# Shaping a minibinder for a PadR-like regulator

The surface covered by this 87-residue minibinder was mostly helical, with aromatic and other nonpolar side chains bordered by charged ones. It belongs to a PadR-like family transcriptional regulator from Methanomicrobia. All structures and binding effects described here were predicted, and none was measured.

Target sequence: MKEVWKFAPENGKERGFLTILILHSLDREPKSGYDLLKEIEEKTNGAWVPNKGTLYPILKSLEEEGQIQVKEIGKRSKRIYELTDSGRQTISDLRDKKEVSEARVNFFKKMHLEIFGEENISFINLMMDMRFYVEDLPAEKKEKAIGMISSTFEEIKRL

Starting binder: MEEYDVDKMTPEEVAELKEKMTKEAIELLKDAPDERIKEIVDAVMDALFDAHQEGKLPSKAVQMAGMITMYVGMGLLDLRYLERRKQ

Folding the sequences together gives this model.
């Protein structure tokens, strides 16, 4: 992938976003700084490849703040980082889904409009509302809802 | 290193970037197992929303890449589910 992000000297928004990506990544599993760089490239689809000069100072700050710690020293003296209990609490506080569920849907609708424009926006908004609602249903209700959506689609195909 | 400023791009340039990002997202995800696709989609969605909540959203180019990755991943999972229901 040849799309490479530039790390102009500190954009506060980019540094803050990188911090959030690091915490999410370590919440899933411990890993080295090198593995973090690769994962961020993958998750941004290569649109953003942070350099070591940006990543490692953030890791140091998170360690000093008690959010992450070195779990072990891996092969070739790589530091393997993990979240502390404080770091897990930070992620947990960000993920209180009960309080932010409607705000989350509205955020993605707004982001779509700002990035991709108004073409088919009524249909896009409807699809997002349905998908996010269905995702939060208990498994039994989710299966029923998907069946209803499928049946409706078959009726639409007959128009 | 290249930097994309979506706000300064023509509609044609944005369309080309969108197409490029879509092809790359498909290449990233097309052979991945469902669990891996779901992990990537969830991570992108959570990071973007959490960044928004903290006032730390990245550039529009990064937002666009994330949204495209999310859409491609969700689409692949949906298509695979529908194929299984055709039995």
């Amino acid at each position: 992938m040849k799309e490479v992000w530039k790390f102009a000297p500190e954009n506060g928004k980019e540094r803050g976003f990188l911090t959030i990506l690091i915490l999410h990544s370590l919440d899933r599993e411990p890993k080295s700084g090198y593995d973090l760089l690769k994962e961020i490239e993958e998750k941004t689809n290569g649109a953003w490849v942070p350099n070591k000069g940006t990543l490692y100072p953030i890791l140091k700050s998170l360690e000093e703040e008690g959010q992450i710690q070195v779990k072990e020293i891996g092969k070739r003296s790589k530091r393997i980082y993990e979240l502390t209990d404080s770091g897990r609490q930070t992620i947990s506080d960000l993920r209180d889904k009960k309080e932010v569920s409607e705000a989350r849907v509205n955020f993605f609708k707004k982001m779509h409009l700002e990035i991709f424009g108004e073409e088919n926006i009524s249909f896009i908004n409807l699809m997002m509302d349905m998908r996010f609602y269905v995702e939060d249903l208990p498994a039994e209700k989710k299966e029923k809802a998907i069946g209803m959506i499928s049946s409706t689609f078959e009726e639409i195909k007959r128009l | 290193m290249e930097e994309y400023d979506v706000d300064k791009m023509t509609p044609e340039e944005v369309a080309e970037l969108k197409e490029k990002m879509t092809k790359e997202a498909i290449e990233l995800l097309k052979d991945a197992p469902d669990e891996r696709i779901k992990e990537i989609v969830d991570a992108v969605m959570d990071a973007l929303f959490d960044a928004h909540q903290e006032g730390k959203l990245p550039s529009k180019a990064v937002q666009m890449a994330g949204m495209i990755t999310m859409y491609v991943g969700m689409g692949l999972l949906d298509l695979r589910y529908l194929e299984r229901r055709k039995q």

At the start, the binder's second helix lay against target F17, R104, F107 and F108. Its third helix ran past target M111, H112 and F116 toward R131 and E143. Each mutant was made from the running best, initially this design.

## 1. E3D+Y4Q+E24R

The predicted effect of E3D+Y4Q+E24R was neutral. Binder loop positions 3 and 4 had no stable target contact before or after, and position 24 in helix 1 gave up only a glancing touch with target E3. The starting design stayed.

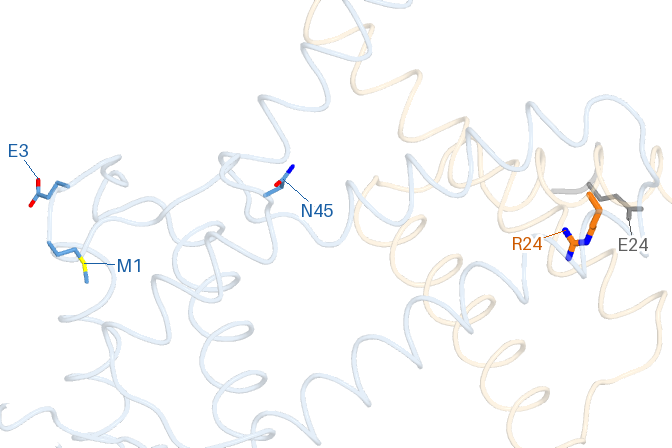
Binder edit E24R near target M1, E3 and N45, with the old side chain gray, the new one orange and target residues blue. These views use one predicted model apiece and draw its polar contacts as dashes; the discussion ignores those that don't recur across predictions.

## 2. M74W

M74W was predicted to boost binding and became the running best. In helix 3, methionine had rested against target R131, whereas tryptophan reached F132 as well. Its broad ring probably covered this patch more fully.

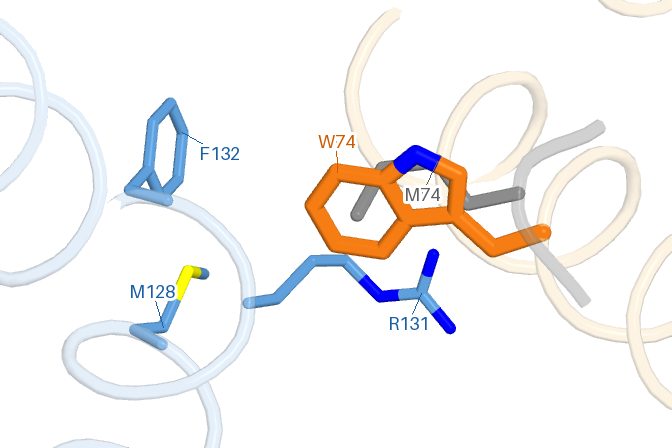
M74W beside target M128, R131 and F132.

## 3. E3K+E24R+Y81E

E3K+E24R+Y81E had a positive predicted effect and was carried forward. Binder position 24, by now against target V4 and W5, traded them for G46 and a salt bridge with E41. Binder E81 settled against target I146 despite the like charge of nearby E143, while binder K3 found no lasting partner. No single edit could be credited.

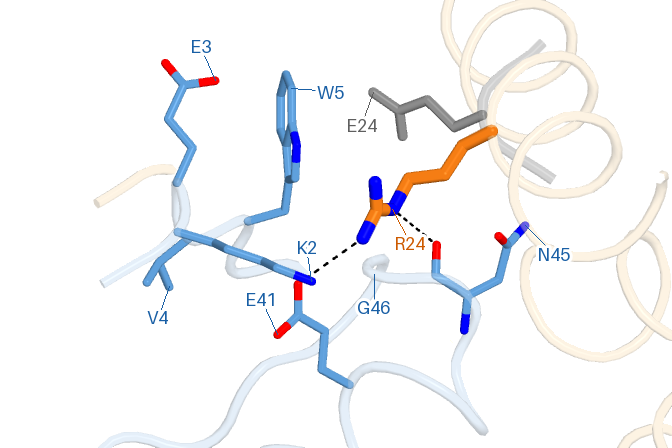
E24R with target V4, W5, E41 and G46.

## 4. M67D

M67D was predicted to diminish binding sharply, and the mutant could not be placed reliably. This helix 3 methionine had nestled among target F108, M111, H112 and F116. A short, charged aspartate likely suited that largely nonpolar patch poorly.

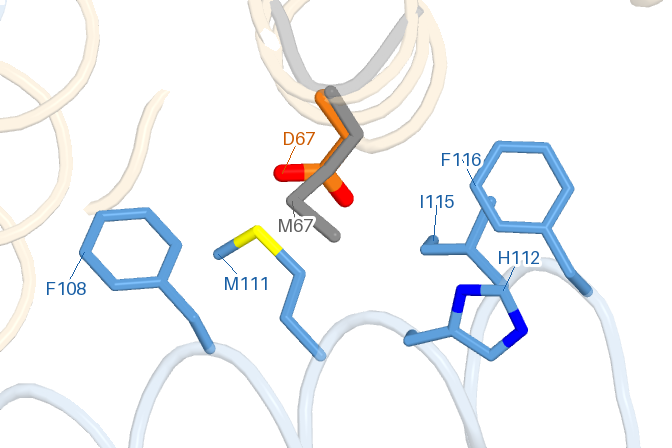
M67D overlaid on the earlier pose, among target F108, M111, H112 and F116.

## 5. M45Q+D50E+M64V

For M45Q+D50E+M64V the predicted effect was positive, making it the running best. In helix 2, Q45 kept target F108 and F132 and added a hydrogen bond to R104. Binder E50 lost a hydrogen bond to target H24 but reached L94, and binder V64 retained target I115 while releasing F116. The pose also shifted, with binder K18 bonding to the target's I115 backbone, so the gain may have been collective.

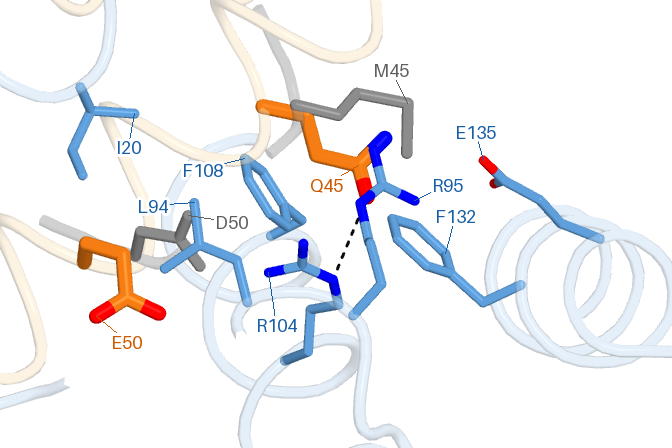
M45Q+D50E with target I20, L94, R104, F108 and F132.

## 6. E2Q+E39Q+A65F

E2Q+E39Q+A65F was predicted to diminish binding. Neutralizing binder E39 in helix 2 removed salt bridges to target R28 and K43, a plausible cost. Binder F65 pressed against target T44 and A47, but the link from binder K38 to target E135 disappeared. Binder Q2 had no regular partner.

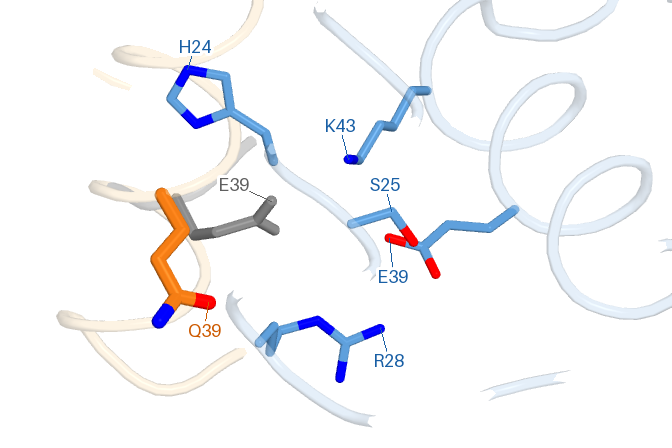
Binder E39Q facing target R28, E39 and K43.

## 7. Y71N

Y71N left predicted binding about the same and was not kept. The helix 3 tyrosine had hydrogen-bonded to target H112 and touched F116 and M128, while asparagine only grazed H112 and F116. The contacts did not explain this tolerance.

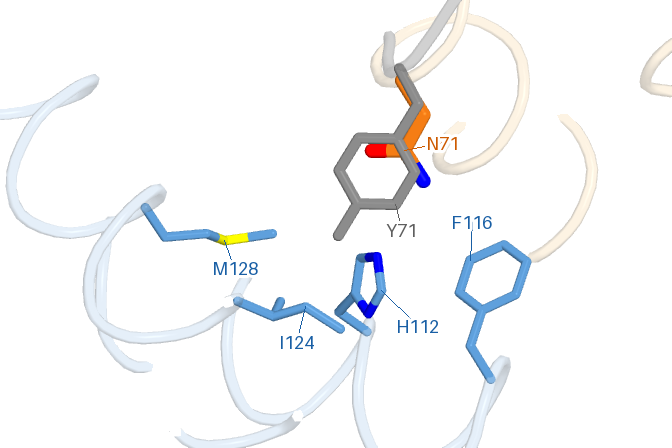
Y71N beside target H112, F116 and M128.

## 8. R85M

R85M was neutral in its predicted effect, so the running best stood. Late in helix 3, methionine preserved contact with target I146 but lost the salt bridge to E143. Binder E81 also ceased to sit near that glutamate, perhaps offsetting the loss.

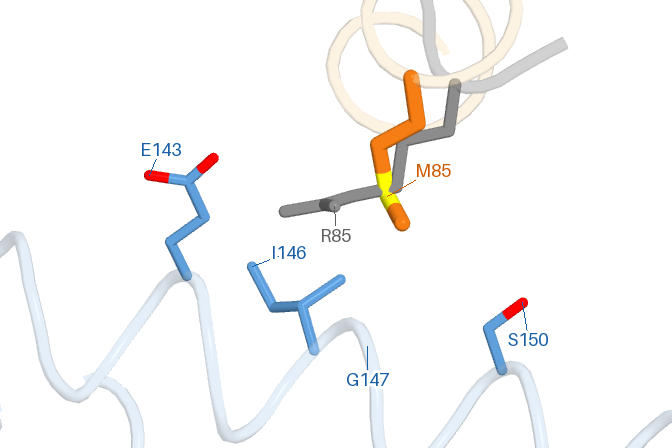
R85M near target E143 and I146.

## 9. A25G+K38D+A51L

The predicted effect of A25G+K38D+A51L was strongly negative, leaving no trustworthy pose. Binder K38 had paired with target E135, which aspartate could repel, and binder A51 had fitted against target W5 and F17, where leucine might crowd. Glycine could also have loosened helix 1.

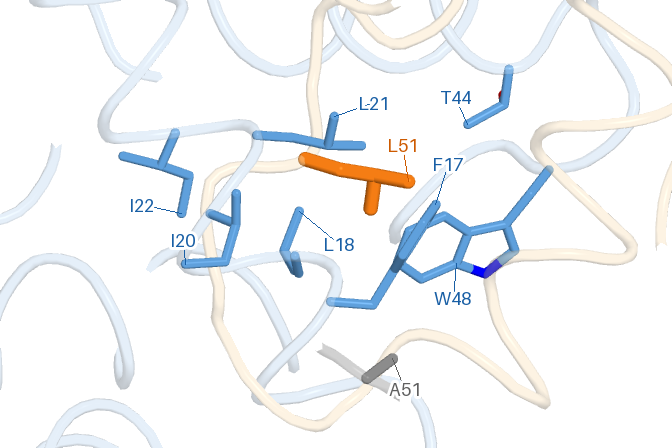
A51L overlaid on the earlier pose, near target F17, I20, L21 and W48.

## 10. L57F+M67L+E81Q

L57F+M67L+E81Q had a negative predicted effect. Binder L67 gained target F116 but lost F108 and I115, and binder K18 lost its bond to the target backbone. These losses may have outweighed a new hydrogen bond from binder Q81 to target E143. The binder's loop position 57 stayed on target F107.

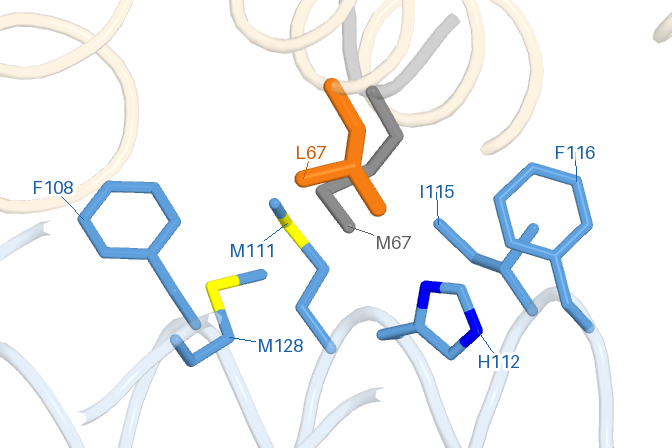
M67L among target F108, M111, H112, I115 and F116.

## 11. K56Q+A65L+R85K

K56Q+A65L+R85K was predicted to diminish binding greatly. Binder loop position 56 left target W5, and binder K85 failed to keep the salt bridge to target E143. Binder L65 leaned on target T44, and its bulk may have disturbed the fit, since contacts lost elsewhere matched those lost in the mutant containing A65F.

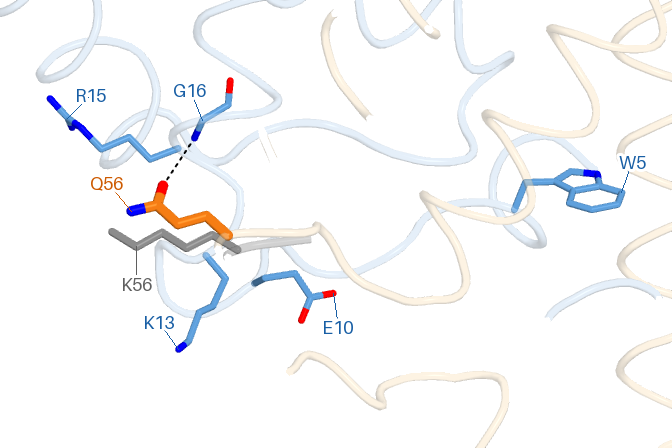
K56Q with target W5, K13 and G16.

## 12. L28V+V64L+E81D

With L28V+V64L+E81D, the predicted effect was negative. Binder V28 kept target E42 and binder L64 added target F116, but the shorter D81 only brushed target I146. Binder K18 again lost its hydrogen bond to target I115, which may have contributed.

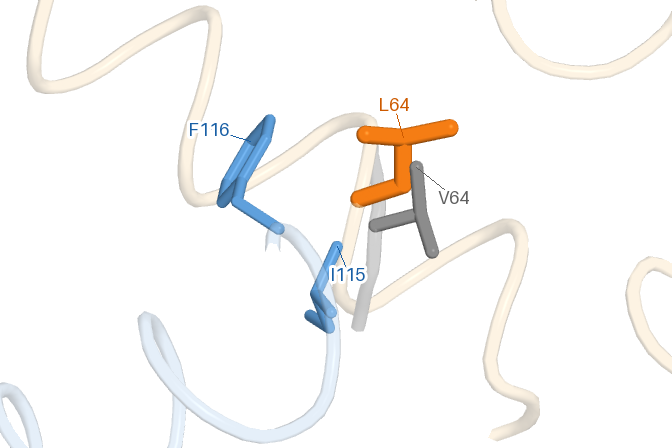
V64L beside target I115 and F116.

## 13. E2V+M67Y+R85Y

E2V+M67Y+R85Y made little difference to predicted binding and was not adopted. Binder Y67 kept methionine's partners and hydrogen-bonded to target H112, while binder Y85 bonded to target E143 and binder V2 remained unengaged. Losses may have cancelled these gains, including the bond from binder Y71 to target H112.

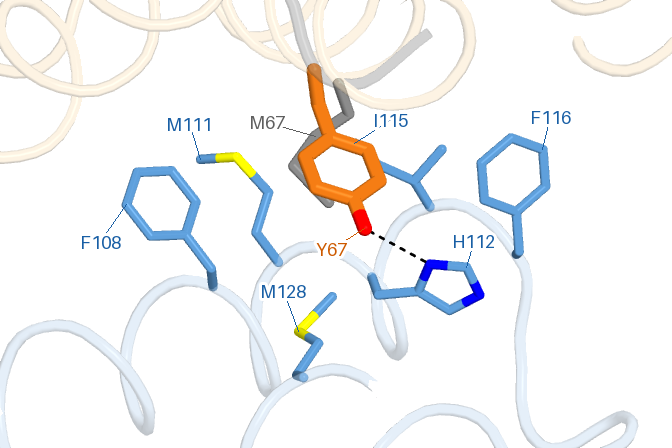
M67Y among target F108, M111, H112, F116 and M128.

## 14. K38N+Q45L+K60Y

K38N+Q45L+K60Y had a large negative predicted effect, and no dependable complex emerged. The original side chains had made polar links to target E135, R104 and E114, respectively. Giving up all of them together was probably too costly, though their shares remained unknown.

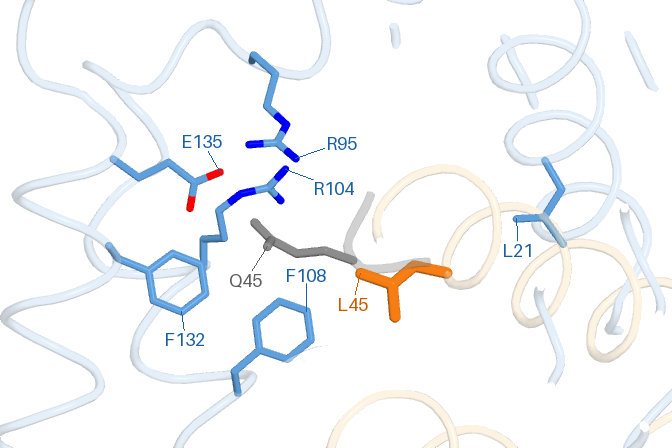
Q45L overlaid on the earlier pose, near target R104, F108 and F132.

## 15. A47L+A51F+A65E

A47L+A51F+A65E was predicted to diminish binding severely. The pose moved, and none of the new side chains held contact with the target. Binder A47 and A51 had both sat against target F17, suggesting that helix 2 needed small residues to approach closely.

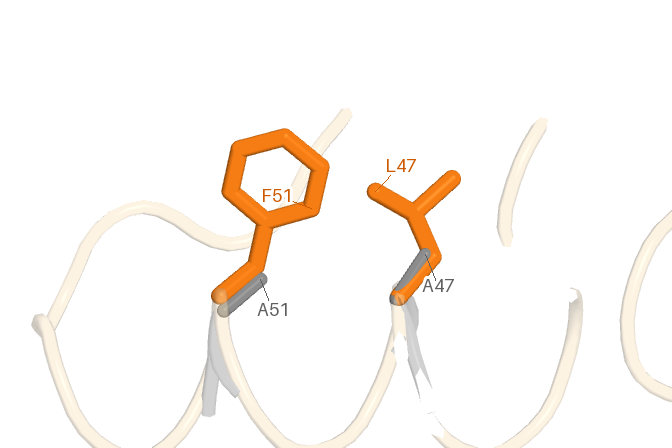
A47L+A51F, with the old binder superimposed on the new pose.

## 16. A25I+R36K+L82V

For A25I+R36K+L82V, the predicted effect was strongly negative. All three positions lost touch with the target. Binder R36 had formed salt bridges with target E39 and E42, and binder L82 had met target F153. Isoleucine may also have been too bulky where binder A25 had skimmed target N45.

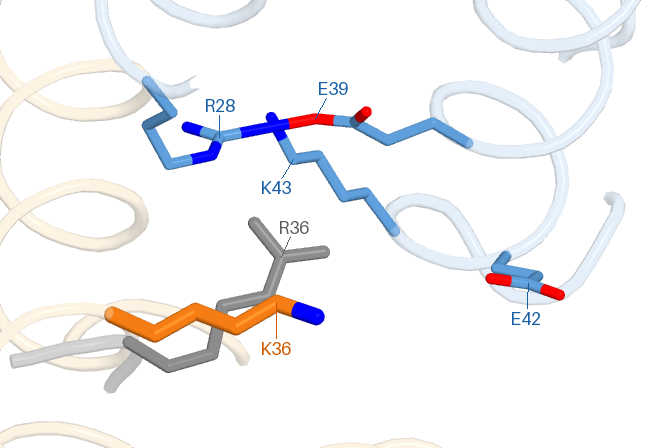
R36K with target R28, E39, E42 and K43.

## 17. M21N

M21N was predicted to diminish binding. The backbone of binder M21 in helix 1 had hydrogen-bonded to target N45, which asparagine only grazed. Binder D42 and D46 also lost salt bridges to target R95, so methionine may have helped seat the helices.

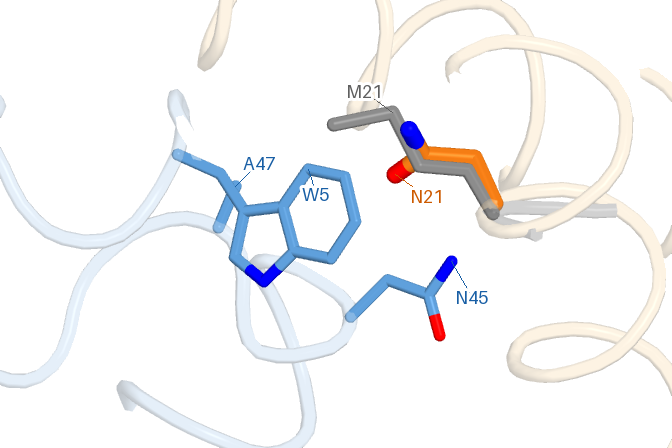
M21N near target W5, N45 and A47.

## What this target wants from a binder

The overall best was mutant 5, carrying E3K+E24R+M45Q+D50E+M64V+M74W+Y81E. Relative to the start, its predicted effect on binding was strongly positive, and its interface was modelled with confidence.

Final binder: MEKYDVDKMTPEEVAELKEKMTKRAIELLKDAPDERIKEIVDAVQDALFEAHQEGKLPSKAVQVAGMITMYVGWGLLDLRELERRKQ

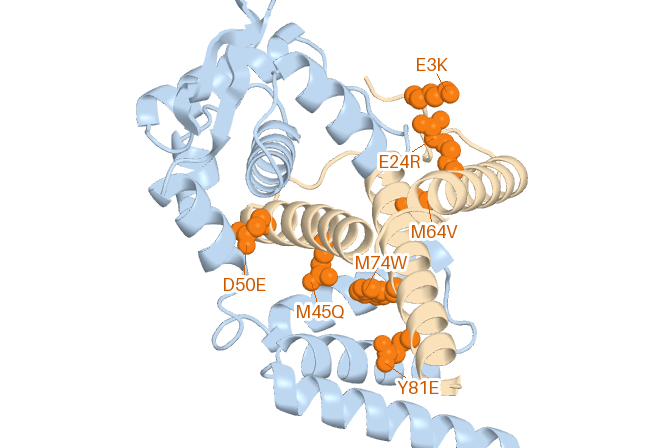
The final complex, with the target pale blue, the binder pale orange and side chains that differ from the start as orange spheres.

The predictions favored a nonpolar center, with binder L48 and F49 covering the patch of target F17, F107 and F108. Binder position 67 suited a large, uncharged side chain: methionine served, and tyrosine was tolerated alongside other edits. Tryptophan at 74, against target R131 and F132, was the only gain traced to a single edit.

Around that center, the predictions favored polar partners: binder R36 for target E39 and E42, binder K38 for target E135, binder E39 for target R28 and K43, binder Q45 for target R104, and binder K60 for target E114. This evidence came from combined edits. Binder positions 71 and 85 were more forgiving, accepting asparagine and methionine, respectively.

The clearest things to avoid in the binder were aspartate at 67 and asparagine at 21. The predictions also favored keeping alanine at 25, 47, 51 and 65, since every mutant that replaced one fared worse, although always in company with other edits.